The target is a sialate O-acetylesterase domain-containing protein from Odontella aurita.

Target sequence: MTLANLTAYFPSIDTNFSVKLSGFAWHQGWNDGCDAQMTAEYEFNLANLIRDLRVDFDAPNLPVSIGVSGMAGYSPGRRTDIVNAQFAVANRTKYPEFAGNVASVETRNYLREPKPHSPSDFDYHWNNNAESLWLVGEAMGKAMVEMVLREERRDARGTAAFS

Starting binder sequence: SDDDDVSLTFAGFAFTAERPLPDGNTEKVLILLYRGIGTTKKETIALFAAMVVEYIRSPEIDIVIFIEYTLEFTEEEYEELLAIALEAAS

This is the structural model for those sequences.
């Protein structure tokens, strides 16, 4: 989405407001884990998604909060491979350009038992368990707010230095 | 239904919009544009409200505006989300 596309959805913003993308939250990955090639490419595709957003929105330090795709708990195989790919993009040694503003939060411990404890047995939907979704949102939000506040402080210092 | 066959995807954008005010202060608003696929409104409310709580608990973040474009939340559902978040943050 570009700024032009955003103003099409929220036309009042374009008149008196300066708008920037200040955060991106991502929780996805089950379908990619269904295919060996998509699993193998997931880390590459996620890193490039982040780079594309940063370029497209002129936000080189865009905070990104990733809730890892933990719906299968600690099950070995491609489900864990997706989780590992999601942690890899937040690894500051492997992706120094993402250090400090891309965070992947653990979610595998938020899985709850299927029926009858949860509304369903559909693990790819967290068994439809609202507690699981709340815990995922809470973990992602805490990481996001920490990064957003840090970026706002950096921008404020930069603005003061030049004005 | 088709929802049962689609895995959960959640993507959310936060935009900061700013304008100067006549008194020299800056009006800053947070616009949240979230999309959930393969989930119910109840599940989306739980995840979204939990994320909103963290923004509310941070006193350095100014006015928050919540817009759920792709789920077409009714005014009542939006008010429920905000009430859940405010109660949890208190």
């Amino acid at each position: 989405m570009t700024l032009a596309n955003l103003t099409a959805y929220f036309p009042s913003i374009d008149t008196n407001f300066s708008v920037k993308l200040s955060g991106f939250a991502w929780h996805q990955g089950w379908n990619d884990g269904c295919d060996a090639q998509m699993t193998a490419e997931y880390e590459f595709n996620l890193a490039n998604l982040i780079r594309d957003l940063r370029v497209d929105f002129d936000a080189p330090n865009l905070p990104v909060s990733i809730g890892v795709s933990g719906m299968a708990g600690y099950s070995p195989g491609r489900r864990t491979d997706i989780v590992n790919a999601q942690f890899a993009v937040a690894n500051r040694t492997k992706y120094p350009e993402f250090a400090g503003n891309v965070a992947s939060v653990e979610t595998r411990n938020y899985l709850r038992e299927p029926k009858p404890h949860s509304p369903s047995d559909f693990d790819y939907h967290w068994n439809n368990n609202a507690e699981s979704l709340w815990l995922v949102g809470e973990a992602m939000g805490k990481a996001m707010v920490e990064m957003v506040l840090r970026e706002e402080r950096r921008d404020a210092r930069g603005t003061a230095a030049f004005s | 239904s088709d929802d049962d066959d689609v895995s959960l995807t959640f993507a959310g954008f936060a935009f900061t919009a700013e304008r100067p005010l006549p008194d020299g202060n800056t009006e800053k608003v947070l616009i949240l544009l979230y999309r959930g696929i393969g989930t119910t409104k109840k599940e989306t409310i739980a995840l979204f409200a939990a994320m909103v709580v963290e923004y509310i608990r941070s006193p350095e973040i100014d006015i928050v505006i919540f817009i759920e474009y792709t789920l077409e939340f009714t005014e009542e559902e939006y008010e429920e989300l905000l009430a859940i978040a405010l109660e949890a943050a208190s």

Every structure here is computed, and every verdict on binding is derived from those structures rather than measured.

Relative to the running best, at this point the starting binder, the changes A50E and I67V make the predicted interaction with the target far weaker. Binder A50, in strand 3, lies against target W134, G137 and E138. Glutamate keeps only the W134 contact and brings a negative charge close to E138, so repulsion is a likely cause. Position 67 has no steady contact before or after, although an effect within the binder cannot be excluded.

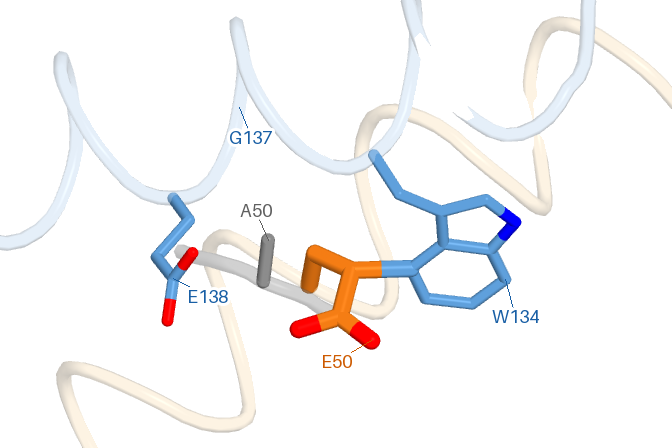
Binder change A50E near target W134, G137 and E138, with the old side chain gray, the new one orange and target residues blue. Dashes in these pictures mark polar contacts in a single prediction; the text follows the consensus of the predictions, so the two can differ.

Judged against the running best, A46G with E54A confers diminished predicted binding. In strand 3, binder A46 rests on target A130, and binder E54 on target G141 and K142. Both smaller replacements lose these contacts, and the binder shifts. Removing the negative charge near target E138 might seem helpful, but any benefit appears to be outweighed.

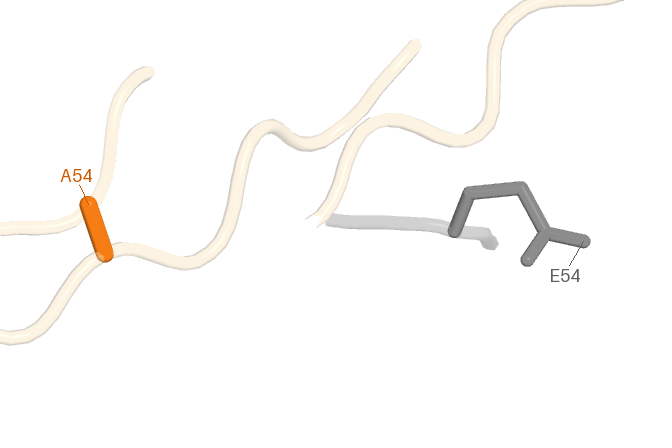
Binder change E54A, with the old binder laid onto the new pose and no target residue near enough to draw.

With A49V and E54L, predicted binding suffers. Binder V49 fails to keep the alanine's contact with target W134, leucine at 54 finds no steady partner, and the binder again moves. Neither a small nor a larger nonpolar residue reproduces the contacts of E54, though each comes with a second change that may share the blame. The starting binder remains the running best.

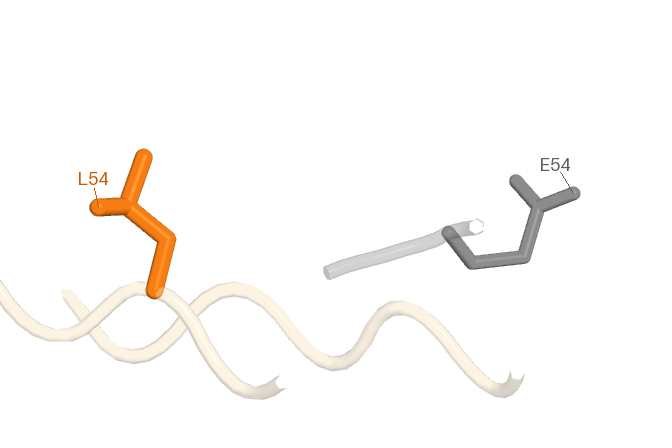
Binder change E54L, with the old binder overlaid on the new pose and no target residue close enough to show.

What the variant with R19K and I61G does to predicted binding, relative to the running best, is improve it. In strand 1, binder K19 keeps the arginine's contacts with target N16 and F17 and adds a salt bridge to target D14. In strand 4, position 61 gives up its contact with target L149 and only grazes R153 and A156. The binder resettles, bringing its F10 against target V136 and its A14 against target M144. The new charge pair and the repositioning may both contribute. Both changes are carried forward.

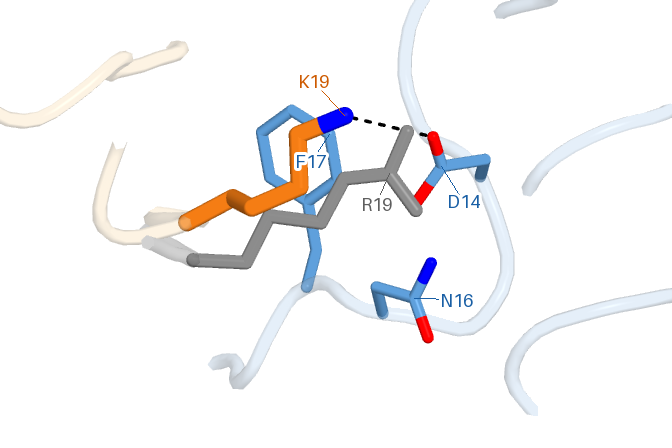
Binder change R19K beside target D14, N16 and F17.

Relative to the new running best, L8E with L71E makes the modelled interaction neither stronger nor weaker. Binder L8, in the loop before strand 1, sits against target M71, H125 and W126, whereas glutamate merely brushes H27, Q28 and W30. Binder position 71 loses a marginal contact with target F10. These leucine contacts seem dispensable here, but the variant offers no gain and is not kept.

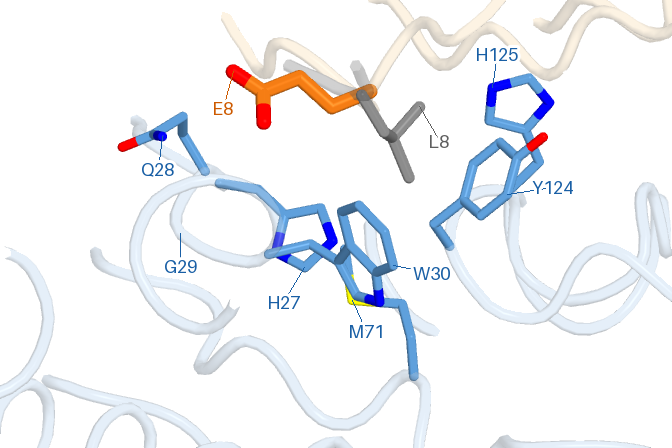
Binder change L8E among target H27, Q28, G29, W30, M71, Y124 and H125.

Judged against the running best, V52D with E60A confers greatly diminished predicted binding, and the binder can no longer be placed reliably. Binder V52, in strand 3, rests on target F10, while the loop residue E60 only skims target A156 and R157. Aspartate is the likelier culprit, since it is a poor strand former and would put a charge against an aromatic ring.

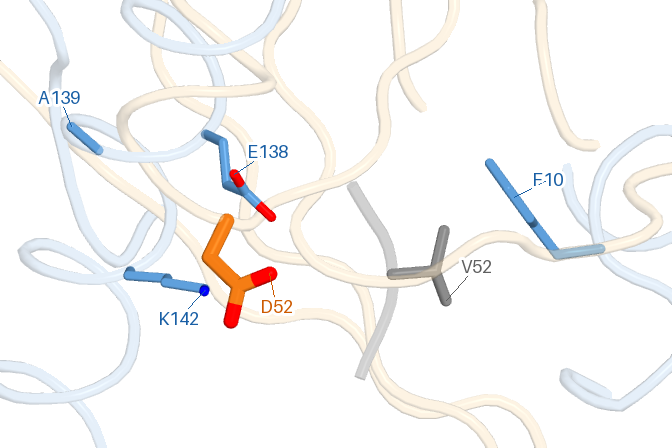
Binder change V52D, laid onto the earlier pose, near target F10, E138, A139 and K142.

With A17E and A88V, predicted binding suffers severely, and again no dependable arrangement emerges. Binder A17, in strand 1, fits against target I13 and F17, and binder A88, in the helix, against target V19. Both are small residues on nonpolar surfaces. Glutamate adds bulk and charge, valine adds branching, and either could spoil the fit.

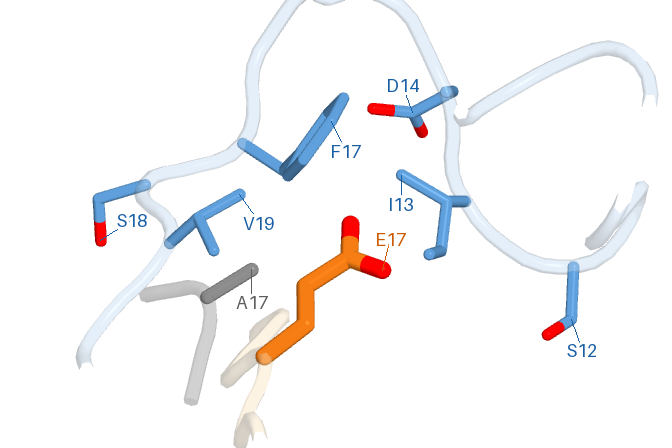
Binder change A17E near target S12, I13, D14, F17, S18 and V19.

What the variant with L32F and R57K does to predicted binding is improve on the running best. In strand 2, binder L32 reaches only target G141. Phenylalanine also reaches A25, M140 and M144, spanning a target strand and helix. Glycine leaves a hollow on a helix surface, which a flat ring is well suited to cover. Binder K57 keeps the arginine's salt bridge to target E152 and its hydrogen bond to that residue's backbone, so the contacts point to F32 without isolating it. Both changes are carried forward.

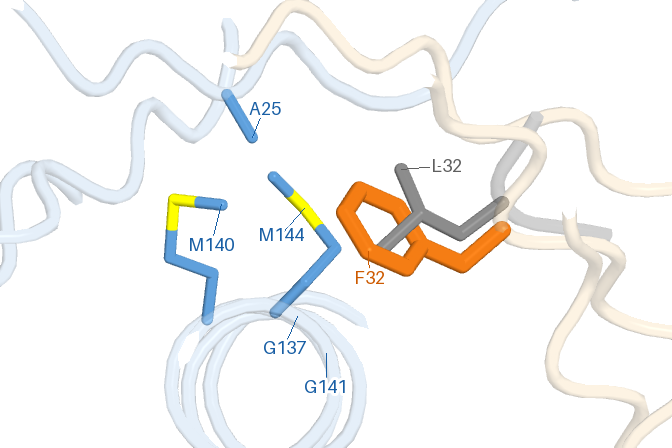
Binder change L32F against target A25, G137, M140, G141 and M144.

Relative to this running best, A11V with L81F leaves the predicted interaction about as strong as before. In strand 1, binder V11 keeps target W26 and adds F24. In the helix, binder F81 keeps target F10 but trades Y9 for L6. Elsewhere, binder F13 loses target F57. Gains and losses appear to cancel, and neither change is kept.

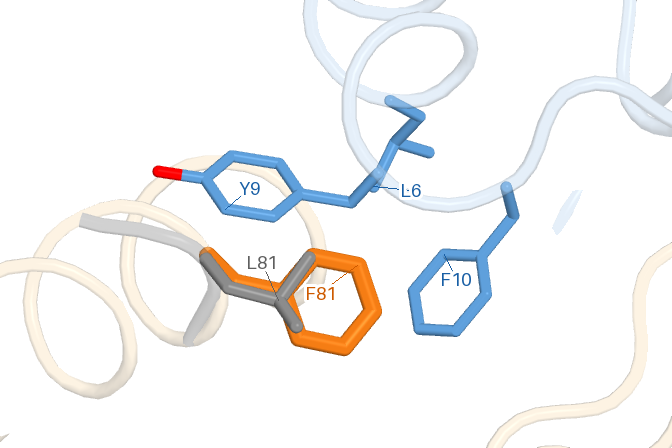
Binder change L81F near target L6, Y9 and F10.

Judged against the running best, G12I with K57R confers much diminished predicted binding. Binder position 12 still pairs its backbone with target A25, but the restored arginine at 57 has no steady contact. The binder shifts, and its F10 leaves target L133 and V136. Because arginine engaged target E152 in an earlier design, the likelier explanation is that isoleucine crowds a site suited to glycine and displaces the binder.

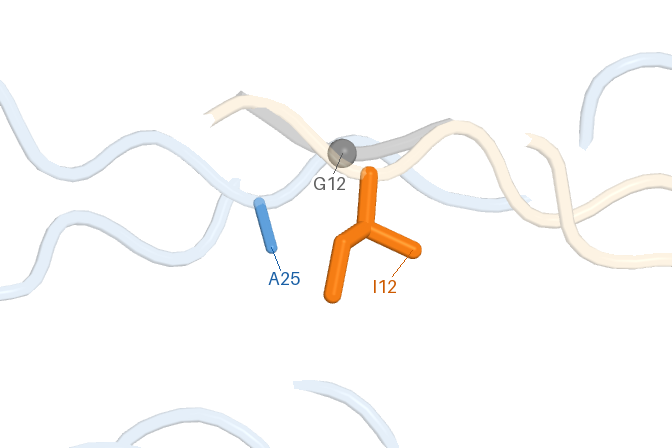
Binder change G12I beside target A25.

With F10P and A14K, predicted binding suffers badly, leaving no credible docked arrangement. Both positions join strand 1 to the target's sheet. Binder F10 pairs with target H27 and lies against L133, V136, G137 and M140, while binder A14 pairs with target S22 and G23 and touches M144. Proline removes both the ring and a backbone hydrogen-bond donor, and lysine brings a long, charged chain into a close fit. Either could be enough.

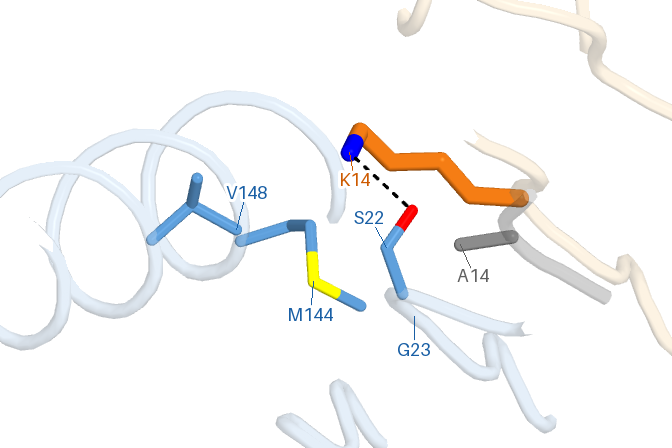
Binder change A14K near target S22, G23, M144 and V148.

What the variant with F10Y and E72N does to predicted binding, relative to the running best, is reduce it. Binder Y10 loses the backbone pairing with target H27 and the whole nonpolar pocket, touching F24 instead. Binder A11 now pairs with target A25, suggesting that the strand has slipped, perhaps because the pocket cannot accommodate a hydroxyl. In strand 4, binder N72 also keeps little of the glutamate's contact with target W134.

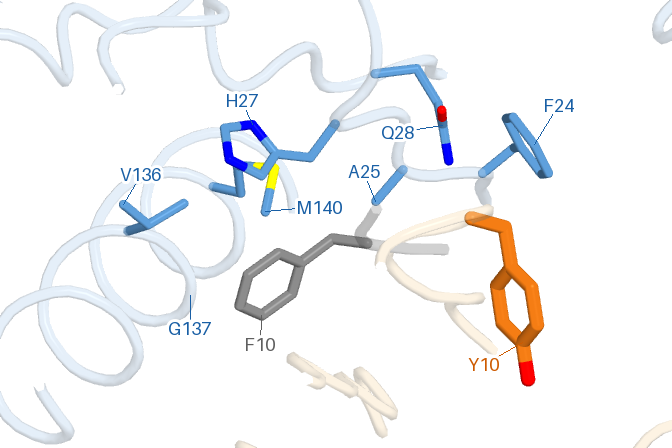
Binder change F10Y among target F24, A25, H27, Q28, V136, G137 and M140.

Relative to the running best, L8F with A89M makes the predicted interaction weaker. Binder F8 adds target H27 to its neighbours but loses the backbone pairing with Y124. In the helix, binder M89 adds target L21 to V19 and K20. Meanwhile binder T9 and A11 lose target W26, so the extra bulk may gain local contact at the expense of strand 1.

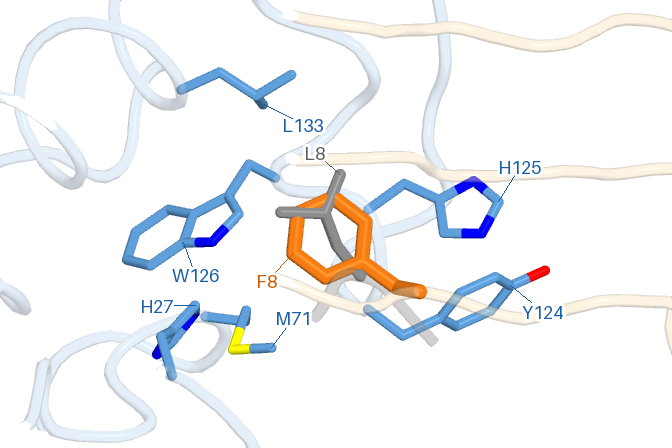
Binder change L8F among target H27, M71, Y124, H125, W126 and L133.

Judged against the running best, T16F with T40Y confers diminished predicted binding. Binder F16 keeps its backbone pairing with target K20 and reaches V148 and E152, but lacks the threonine hydroxyl that bonds to target S22. At binder loop position 40, tyrosine exchanges target F122 for Y124. The new aromatic contacts apparently do not repay what is lost.

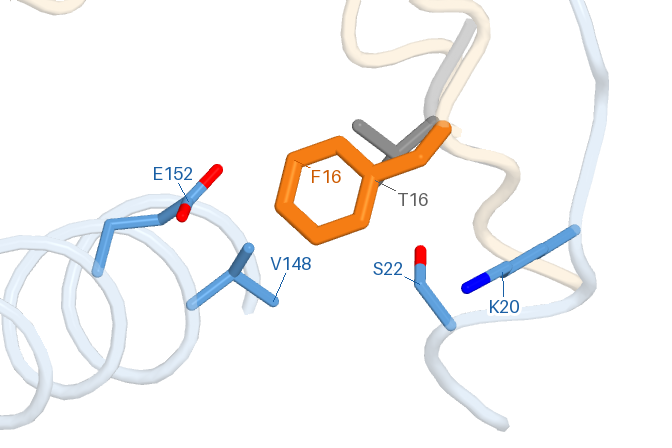
Binder change T16F near target K20, S22, V148 and E152.

With L47A and L71I, predicted binding suffers heavily, and the binder's placement becomes uncertain. Binder L47, in strand 3, covers target L133 and W134, a greasy patch that alanine is probably too short to reach. Binder L71 touches target F10, but glutamate was tolerated there in an earlier design, which makes L47A the stronger suspect.

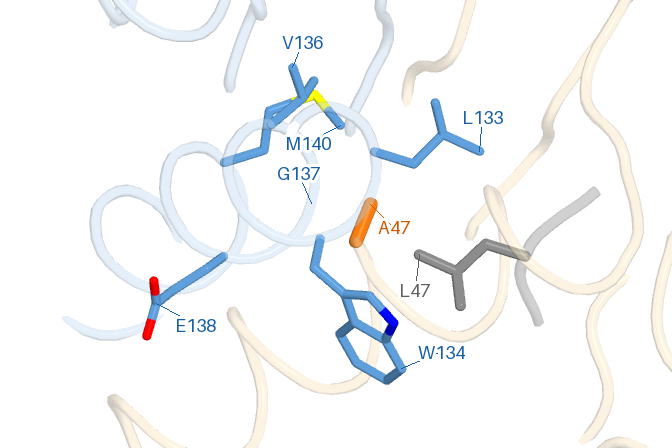
Binder change L47A, laid onto the earlier pose, near target L133, W134, V136, G137, E138 and M140.

What the variant with D2L and M51N does to predicted binding is reduce it below the running best. Binder M51, in strand 3, lies along the target helix at E138 and G141, whereas the shorter, polar asparagine only grazes G137 and G141. Binder position 2 makes marginal contact as either residue, so the loss of methionine's reach is the more plausible cause.

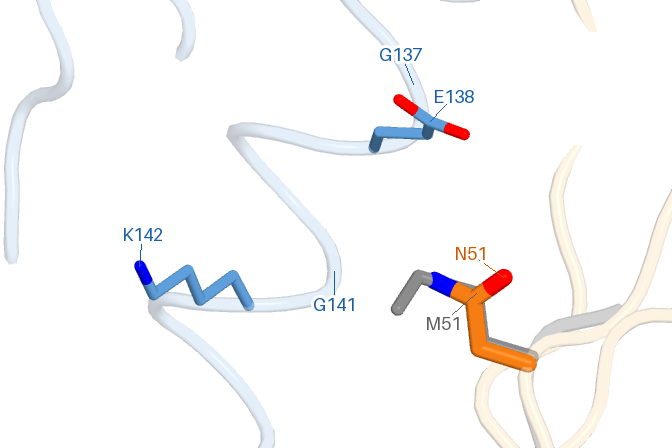
Binder change M51N near target G137, E138, G141 and K142.

Relative to the running best, D5S with F32L makes the predicted interaction far weaker. Binder S5 loses the aspartate's hydrogen bond and contact with target Y124. Binder L32 retains target A25 but loses M140, G141 and M144, and binder F10 withdraws from target L133 and V136. This agrees with the earlier gain from the variant that introduced F32, although D5S may account for part of the fall.

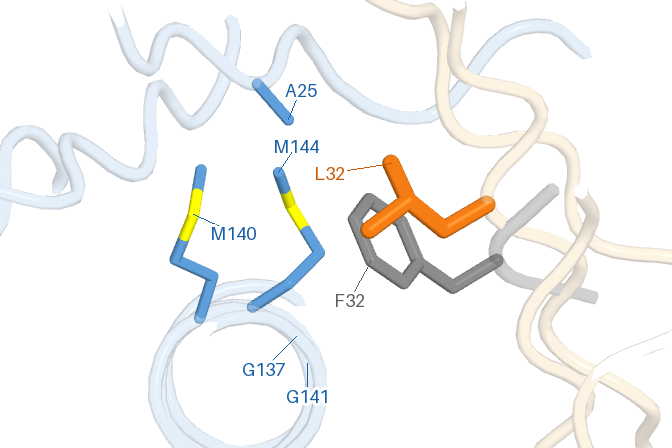
Binder change F32L against target A25, G137, M140, G141 and M144.

Judged against the running best, F15Y with E77V confers sharply diminished predicted binding. Binder position 15 keeps target V19 but trades L21 for L6, and binder T9 and A11 lose target W26. In the helix, position 77 touches target Y9 as either residue. A hydroxyl among nonpolar side chains may unsettle strand 1, though the contacts do not fully explain so large a drop.

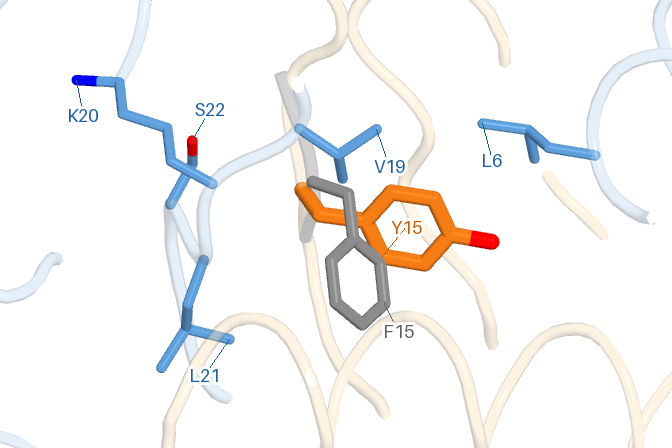
Binder change F15Y near target L6, V19, K20, L21 and S22.

The best design overall carries R19K, L32F, R57K and I61G. It is predicted to bind far better than the starting binder, and its interface is modelled with confidence.

Final binder sequence: SDDDDVSLTFAGFAFTAEKPLPDGNTEKVLIFLYRGIGTTKKETIALFAAMVVEYIKSPEGDIVIFIEYTLEFTEEEYEELLAIALEAAS

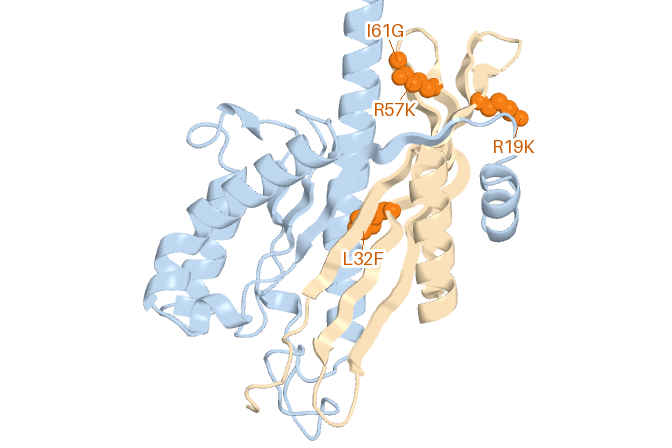
The final complex, with the target pale blue, the binder pale orange and the side chains that differ from the start as orange spheres.

The predictions favor a binder that extends the target's sheet, with binder residues 10 to 18 pairing along target H27 to S18. Because every variant alters two positions, the individual preferences are inferences. Along this strand they are for phenylalanine at 10 and 15, small residues at 12, 14 and 17, and threonine at 16 to bond with target S22.

Against the target helix running from L133 to M144, the predictions favor substantial nonpolar side chains: phenylalanine at binder position 32, leucine at 47 and methionine at 51. Binder V52 supplies a further nonpolar contact with target F10. Polar contacts are favored at the edges, where binder K19 meets target D14, binder K57 meets target E152 and binder D5 meets target Y124.

The changes to avoid, on these predictions, are proline or added bulk at the close-fitting positions of the pairing strand, hydroxyls on its phenylalanines at 10 and 15, shorter side chains over the target helix, and new acidic residues facing target E138 or the nonpolar patches at target F10 and F17.